Side-chain variants of a nanobody against a Rhodococcus DUF3263 protein

The target was the DUF3263 domain-containing protein from Rhodococcus.

Target sequence: MHLKNRKSHVLADTNDRFDRQMLEFALRWHPYGGGSSRLIFEEFGMDAPTYFSKLARILDADRSITSEKTRAAIRGVCAVRLHR

Starting nanobody, numbered sequentially along the chain: QVQLQESGGGLVQAGGSLRLSCAASGRPVRGLIVGWYRQAPGKEREFVATILLGGKTNYADSVKGRFTISRDNAKNTVYLQMNSLKPEDTAVYYCAAVDSFDDPELPYRASGYDYWGQGTQVTVSS

Predicted structure:
Amino acid sequence: MHLKNRKSHVLADTNDRFDRQMLEFALRWHPYGGGSSRLIFEEFGMDAPTYFSKLARILDADRSITSEKTRAAIRGVCAVRLHR
Amino acid sequence: QVQLQESGGGLVQAGGSLRLSCAASGRPVRGLIVGWYRQAPGKEREFVATILLGGKTNYADSVKGRFTISRDNAKNTVYLQMNSLKPEDTAVYYCAAVDSFDDPELPYRASGYDYWGQGTQVTVSS
């Protein structure tokens, strides 16, 4: 109850928070190219292909996160940055 | 590598209109932030207009309401429609492009752009 609930709560909040941070970064930067590889590494500790691949999965998993217009714009940036 | 080629400049009377074209090659213009800059003799190159990814546009105050930037992804071309031209609009017009910015102010600064066209002369007579 005590340690188990704290530990489980912290892990769930961390995962949700990390995904939210990645999406918030995309919301801010997608008009400007989605963020440089350097900025992405500084913010998330991952290379650009990894970031945009994870971002695409986040968008696919929850279609209610943002408007469909904005979702399409961010998916377009993912495609460009992943050379698709 | 992105190559940009401007066209559509020329001589026009005050009050007239011109449409400049910026044809991109090497990369889809859909993935590029594109801006128009102009330089009059003896002056610094100044911001005119920019179109961001997703289509948001911004303009210098001196051209707002008269100029319109647009993108045609099928033709891989960005346009600058210039209406109600004034002699003060006389300049060499350059298109510029970049993949991304690390600073939201860079779209409004020439130093933020990596690729540049050769320029096209616009001359507005009284």

Every structure and every effect on binding below was a computed judgment of a predicted interface, not a measurement.

The first design carried Ser100Thr in the binder's CDR3 loop, where serine touched the target's Gly33. With this mutation, the binder ended up binding far better in the prediction, and the design became the baseline. Threonine kept Gly33 and also reached the target's Gly35 and Ser36, probably because its extra methyl group filled space beside this glycine-rich loop.

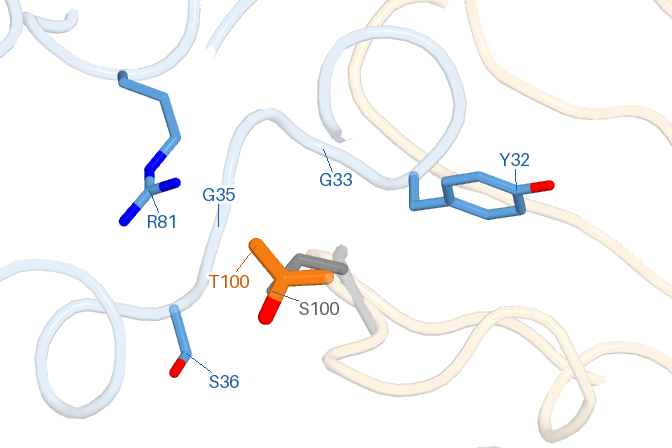
Ser100Thr, with the old side chain gray, the new one orange, and target residues including Gly33, Gly35 and Ser36 blue. Dashes in these pictures mark polar contacts in a single prediction; the description keeps to bonds found in a majority of the models.

Thr100Asn replaced that threonine, which lay against the target's Gly33, Gly35 and Ser36. With asparagine installed, the design was predicted to be a far inferior binder. Only the Gly33 contact remained, and the binder's Asp102 lost a hydrogen bond to the Ser36 backbone. A flat, polar amide apparently fitted the loop less snugly.

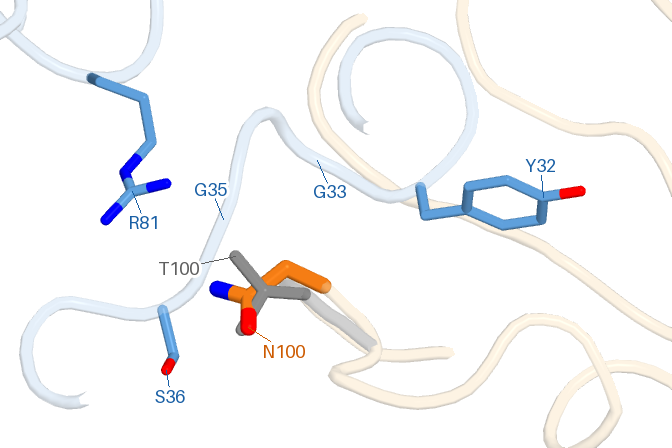
Thr100Asn beside the target's Gly33, Gly35 and Ser36.

Ile33Tyr + Thr100Gln changed a CDR1 isoleucine resting on the target's Tyr32, along with the threonine on the glycine-rich loop. Predicted binding went down sharply. The binder could not be placed reliably, so no contacts explained the loss, and neither mutation could be singled out.

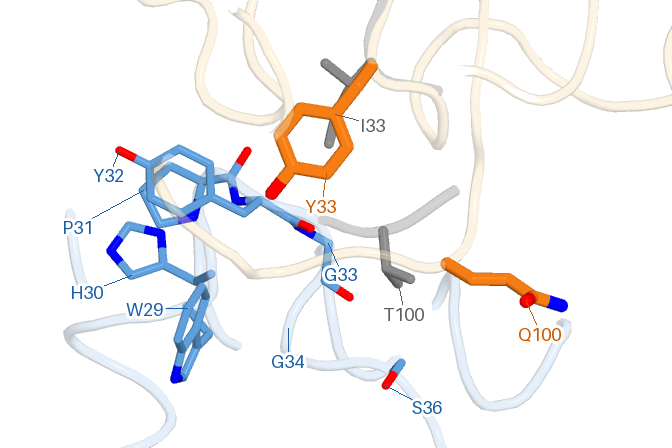
Ile33Tyr + Thr100Gln overlaid on the baseline pose, near the target's Tyr32, Gly33 and Ser36.

Leu53Met + Val98Ala altered a CDR2 leucine touching the target's Pro31 and Gly33, and a CDR3 valine with no lasting target contact. Following these mutations, the modelled complex showed improved binding, and both entered the baseline. Methionine preserved a main-chain hydrogen bond with Pro31 and extended to Val77 on a target helix, while alanine stayed out of steady contact. The added hydrophobic packing may have helped, but neither mutation was tried alone.

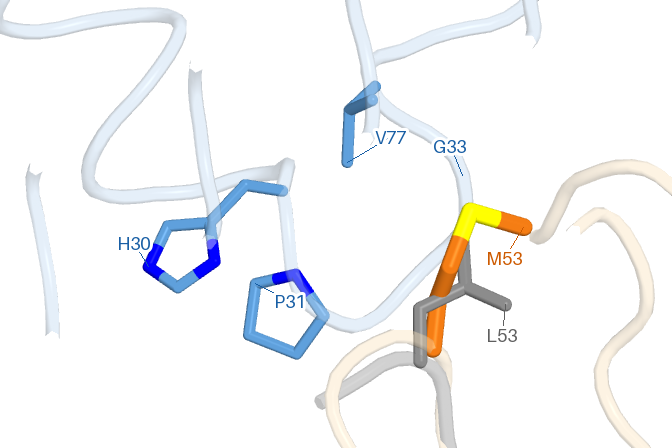
Leu53Met among the target's Pro31, Gly33 and Val77.

Leu52Val shortened a CDR2 side chain lying against the target's Pro31 and Tyr32. Swapped into the baseline, it greatly impaired predicted binding. Valine touched the same residues, but the binder's Met53 lost the target's Val77. Leucine's shape may have set the position of CDR2.

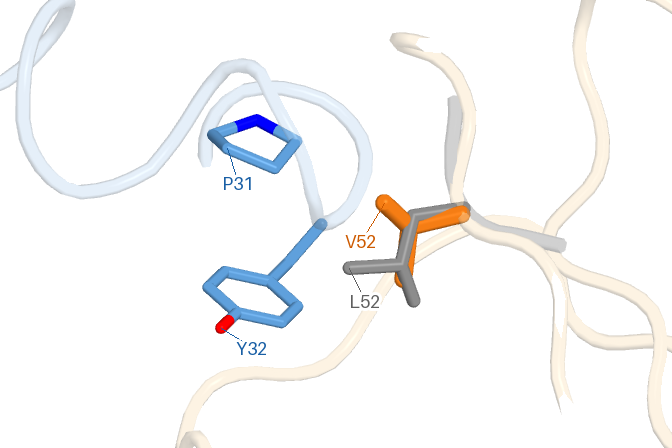
Leu52Val next to the target's Pro31 and Tyr32.

Thr100Tyr + Asp102Ser replaced the threonine on the glycine-rich loop and a CDR3 aspartate that touched the target's Leu39 and hydrogen-bonded to the backbone and side chain of its Ser36. With these mutations, the complex was expected to form far less readily. Tyrosine traded the target's Gly35 for Arg81, and serine merely grazed the target's Trp29 and Ser36. The lost hydrogen bonds probably contributed, though either mutation could have been costly.

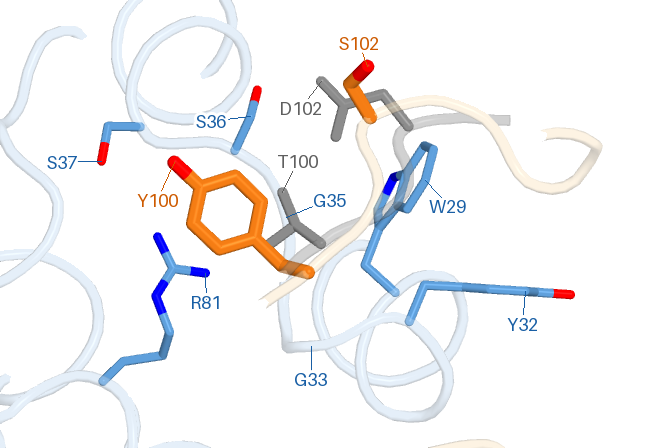
Thr100Tyr + Asp102Ser with the target's Trp29, Gly33, Ser36 and Arg81.

Phe101Ile removed a CDR3 ring that rested on the target's Tyr32. The binder ended up binding worse in the prediction. The main-chain hydrogen bond to Tyr32 survived but the packing did not, suggesting that a shorter aliphatic group could not replace the contact between aromatic residues. The binder's Met53 also lost the target's Val77.

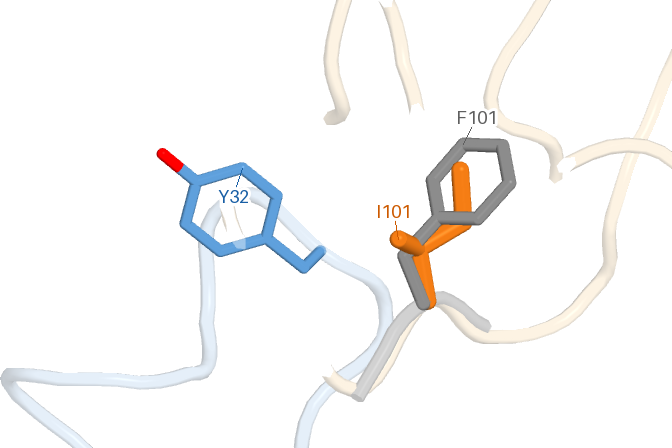
Phe101Ile beside the target's Tyr32.

Asp102Glu lengthened the acidic side chain that met the target's Ser36 and Leu39. With glutamate installed, the design was computed to be an inferior binder. It gained a salt bridge to the target's Arg38 but lost the hydrogen bond to the Ser36 backbone. The binder's Thr100 also left the target's Gly35 and Ser36, and Phe101 left Tyr32, as though the extra methylene had nudged CDR3 away.

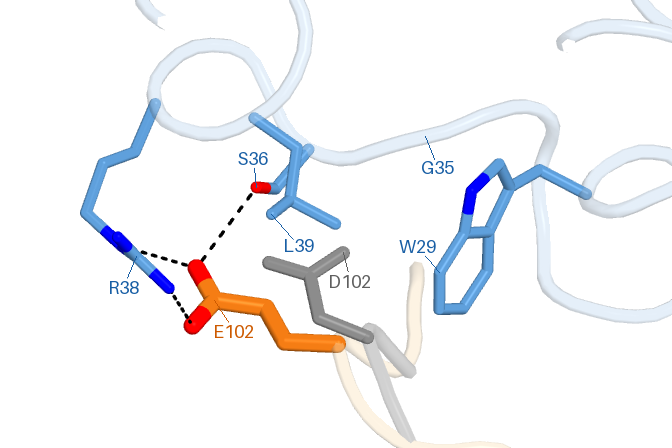
Asp102Glu near the target's Ser36, Arg38 and Leu39.

Phe101Gly + Asp102Asn removed the ring on the target's Tyr32 and neutralized the aspartate bonded to its Ser36. Computed binding fell steeply, and no dependable arrangement of the complex emerged. Lost packing, lost charge and a more flexible CDR3 were all possible causes.

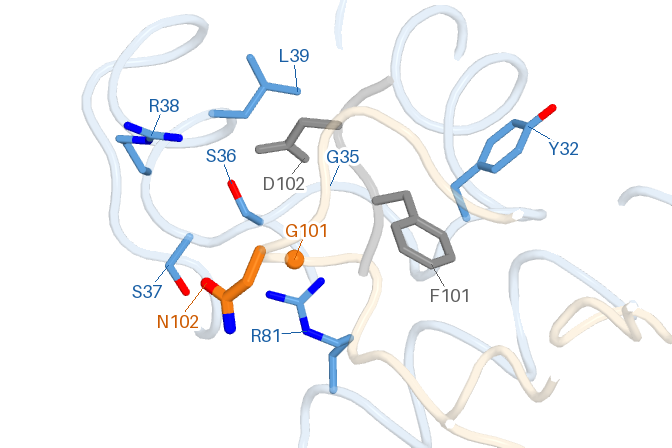
Phe101Gly + Asp102Asn overlaid on the baseline pose, near the target's Tyr32, Ser36 and Leu39.

Asp102Asn alone put an amide in place of the carboxylate at the target's Ser36 and Leu39. Following this mutation, the modelled complex showed severely impaired binding. Asparagine kept the Ser36 hydrogen bonds and the Leu39 contact, although the binder's Phe101 slipped off the target's Tyr32. Since the shape hardly changed, the negative charge probably mattered, perhaps through attraction to the target's nearby Arg38.

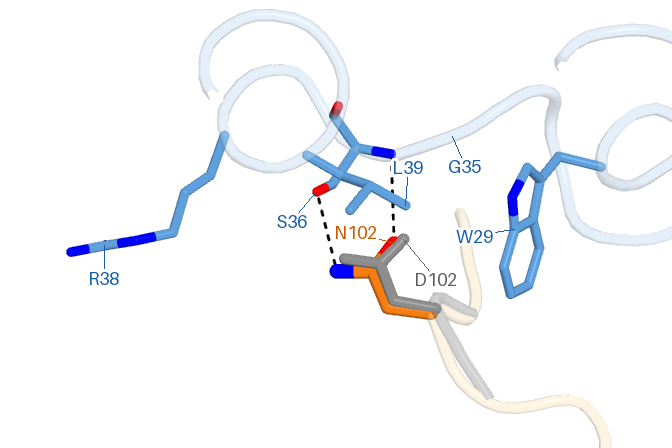
Asp102Asn with the target's Ser36, Arg38 and Leu39.

Leu52Tyr + Thr100Gln enlarged both the residue on the target's Pro31 and Tyr32 and the one on its Gly33, Gly35 and Ser36. Introduced into the baseline, the pair strongly impaired predicted binding. The binder's position became uncertain, so crowding, though plausible, could not be traced to either site.

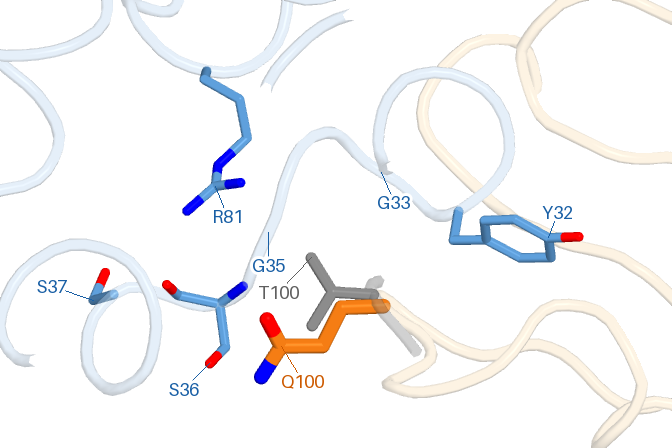
The Thr100Gln mutation of this pair overlaid on the baseline pose, near the target's Gly33, Gly35 and Ser36.

Thr100Gln by itself placed a long amide where threonine met the target's Gly33, Gly35 and Ser36. With this mutation, the complex was expected to form less readily. Glutamine hydrogen-bonded to the target's Arg81 but gave up Gly35, and the binder's Phe101 lost its packing against the target's Tyr32. The new bond apparently did not make up for the looser fit.

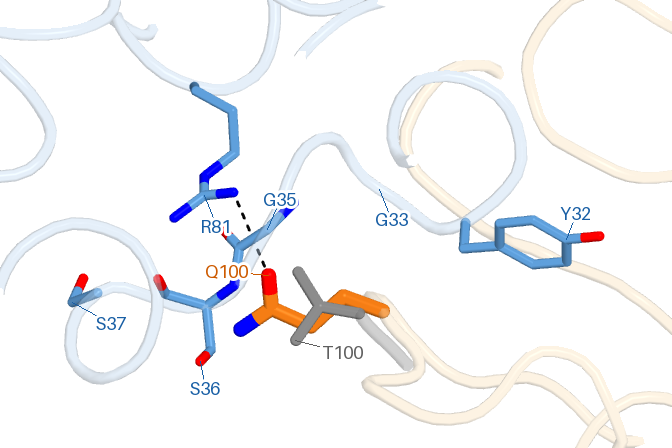
Thr100Gln beside the target's Gly33, Ser36 and Arg81.

Phe101Tyr added a hydroxyl to the ring lying against the target's Tyr32. The binder ended up with far worse predicted binding. Its main-chain hydrogen bond to Tyr32 remained, but the ring packing disappeared, as did the contacts of the binder's Met53 and Thr100 with the target's Val77 and Gly35, respectively. The site may have had no suitable place for the hydroxyl.

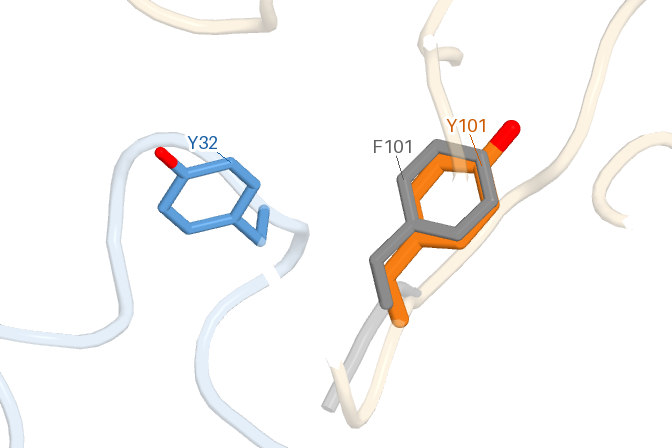
Phe101Tyr next to the target's Tyr32.

Thr100Phe + Asp102Trp put aromatic rings at two positions that together contacted the target's Gly33, Gly35, Ser36 and Leu39. With both installed, the design was predicted to be a much poorer binder. No trustworthy bound structure was obtained. The rings may have been too bulky for such a close approach to the target's backbone, and the negative charge was also gone.

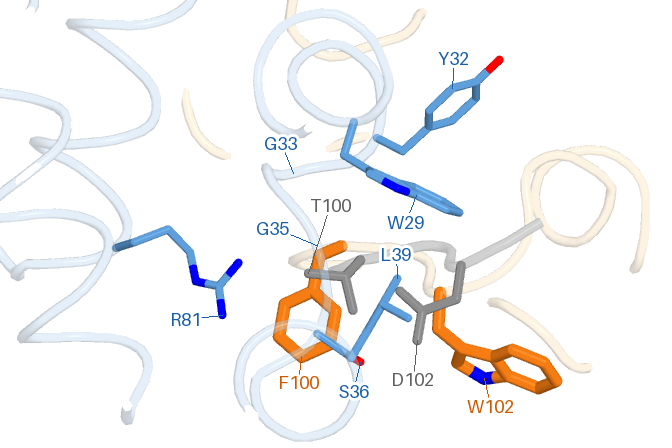
Thr100Phe + Asp102Trp with the target's Gly33, Gly35, Ser36 and Leu39.

Asp102Lys reversed the charge of the residue hydrogen-bonded to the target's Ser36. Predicted binding dropped sharply, and the binder had no well-defined placement. Lysine's ammonium group could not accept those hydrogen bonds and might have been repelled by the target's Arg38.

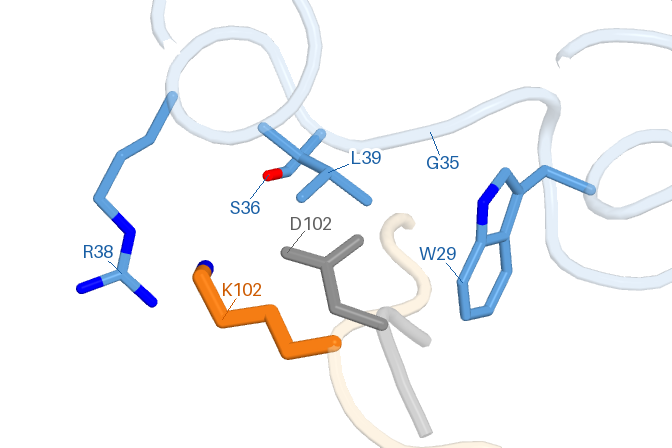
Asp102Lys overlaid on the baseline pose, near the target's Ser36, Arg38 and Leu39.

Pro104Trp replaced a CDR3 proline nestled against the target's Trp29 and Tyr32. Following this mutation, the modelled complex showed much weaker binding. Despite its size, tryptophan touched only Tyr32. Proline's compact ring probably suited the two aromatic residues better and may also have held CDR3 in shape.

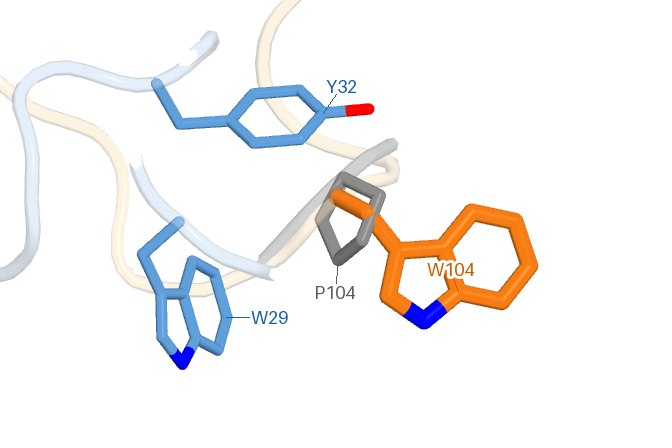
Pro104Trp beside the target's Trp29 and Tyr32.

Gly54Asn added a side chain at a CDR2 position that had no consistent contact with the target. Swapped into the baseline, it boosted predicted binding and was carried forward. Asparagine lay against the target's His30 and Pro31, so the gain likely came from covering more of the target's surface.

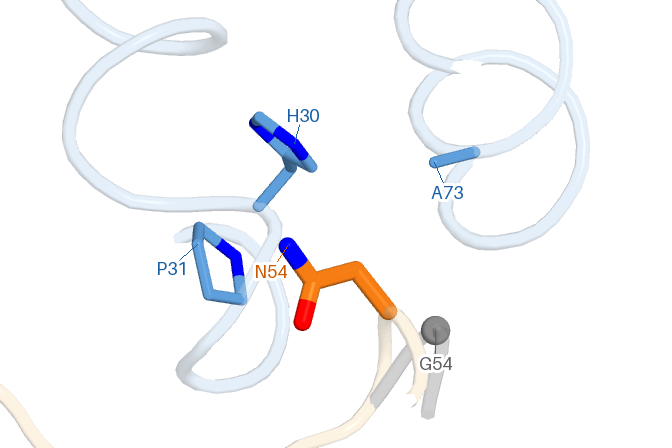
Gly54Asn near the target's His30, Pro31 and Ala73.

Asp102Ile put a hydrophobic side chain where aspartate bonded to the target's Ser36 and touched its Leu39. With this mutation, the complex was expected to form far less readily. Isoleucine only brushed the target's Trp29 and Ser36. The binder's Thr100 lost the target's Gly35 and Ser36, and Phe101 its packing with Tyr32, suggesting that aspartate had anchored this stretch of CDR3.

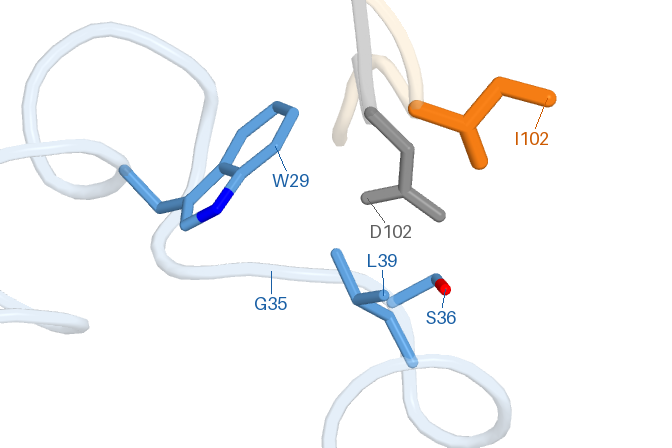
Asp102Ile with the target's Trp29, Ser36 and Leu39.

The highest-ranked design carried Leu53Met + Gly54Asn + Val98Ala + Ser100Thr. Its interface was modelled with confidence, and it was predicted to bind far better than the starting nanobody.

Final sequence: QVQLQESGGGLVQAGGSLRLSCAASGRPVRGLIVGWYRQAPGKEREFVATILMNGKTNYADSVKGRFTISRDNAKNTVYLQMNSLKPEDTAVYYCAAADTFDDPELPYRASGYDYWGQGTQVTVSS

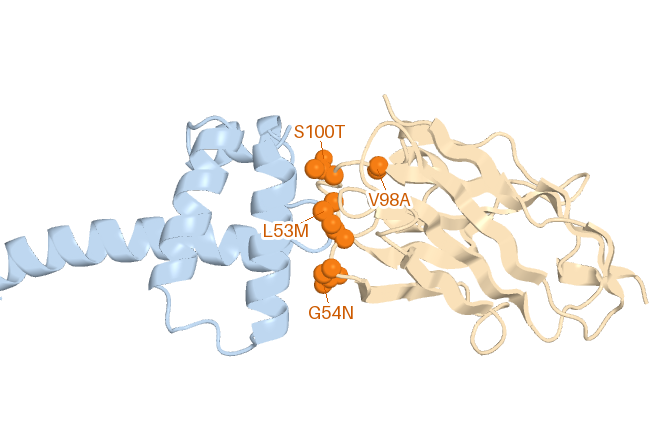
The whole final complex, with the target pale blue, the binder pale orange, and side chains that differ from the start as orange spheres.

The predictions favored a binder that closely followed the target's loop from Pro31 to Ser36. In the binder's CDR3, this meant a small, branched threonine at 100 against the target's glycines, phenylalanine at 101 against its Tyr32, a short, negatively charged aspartate at 102 bonded to its Ser36, and proline at 104 against its Trp29 and Tyr32. The binder's Ile33 and Pro107 also touched Tyr32, although neither was varied alone. In CDR2, the predictions favored leucine at 52 on the target's Pro31 and Tyr32, asparagine at 54 on its His30 and Pro31, and methionine at 53 reaching its Val77, the last assessed only together with Val98Ala.

They disfavored amides at binder position 100, isoleucine or tyrosine at 101, a longer, neutral or positive side chain at 102, tryptophan at 104, valine at 52, and every paired mutation that introduced an aromatic ring. Even conservative exchanges could be costly, and new polar contacts with the target's arginines did not offset a poorer modelled fit along the loop.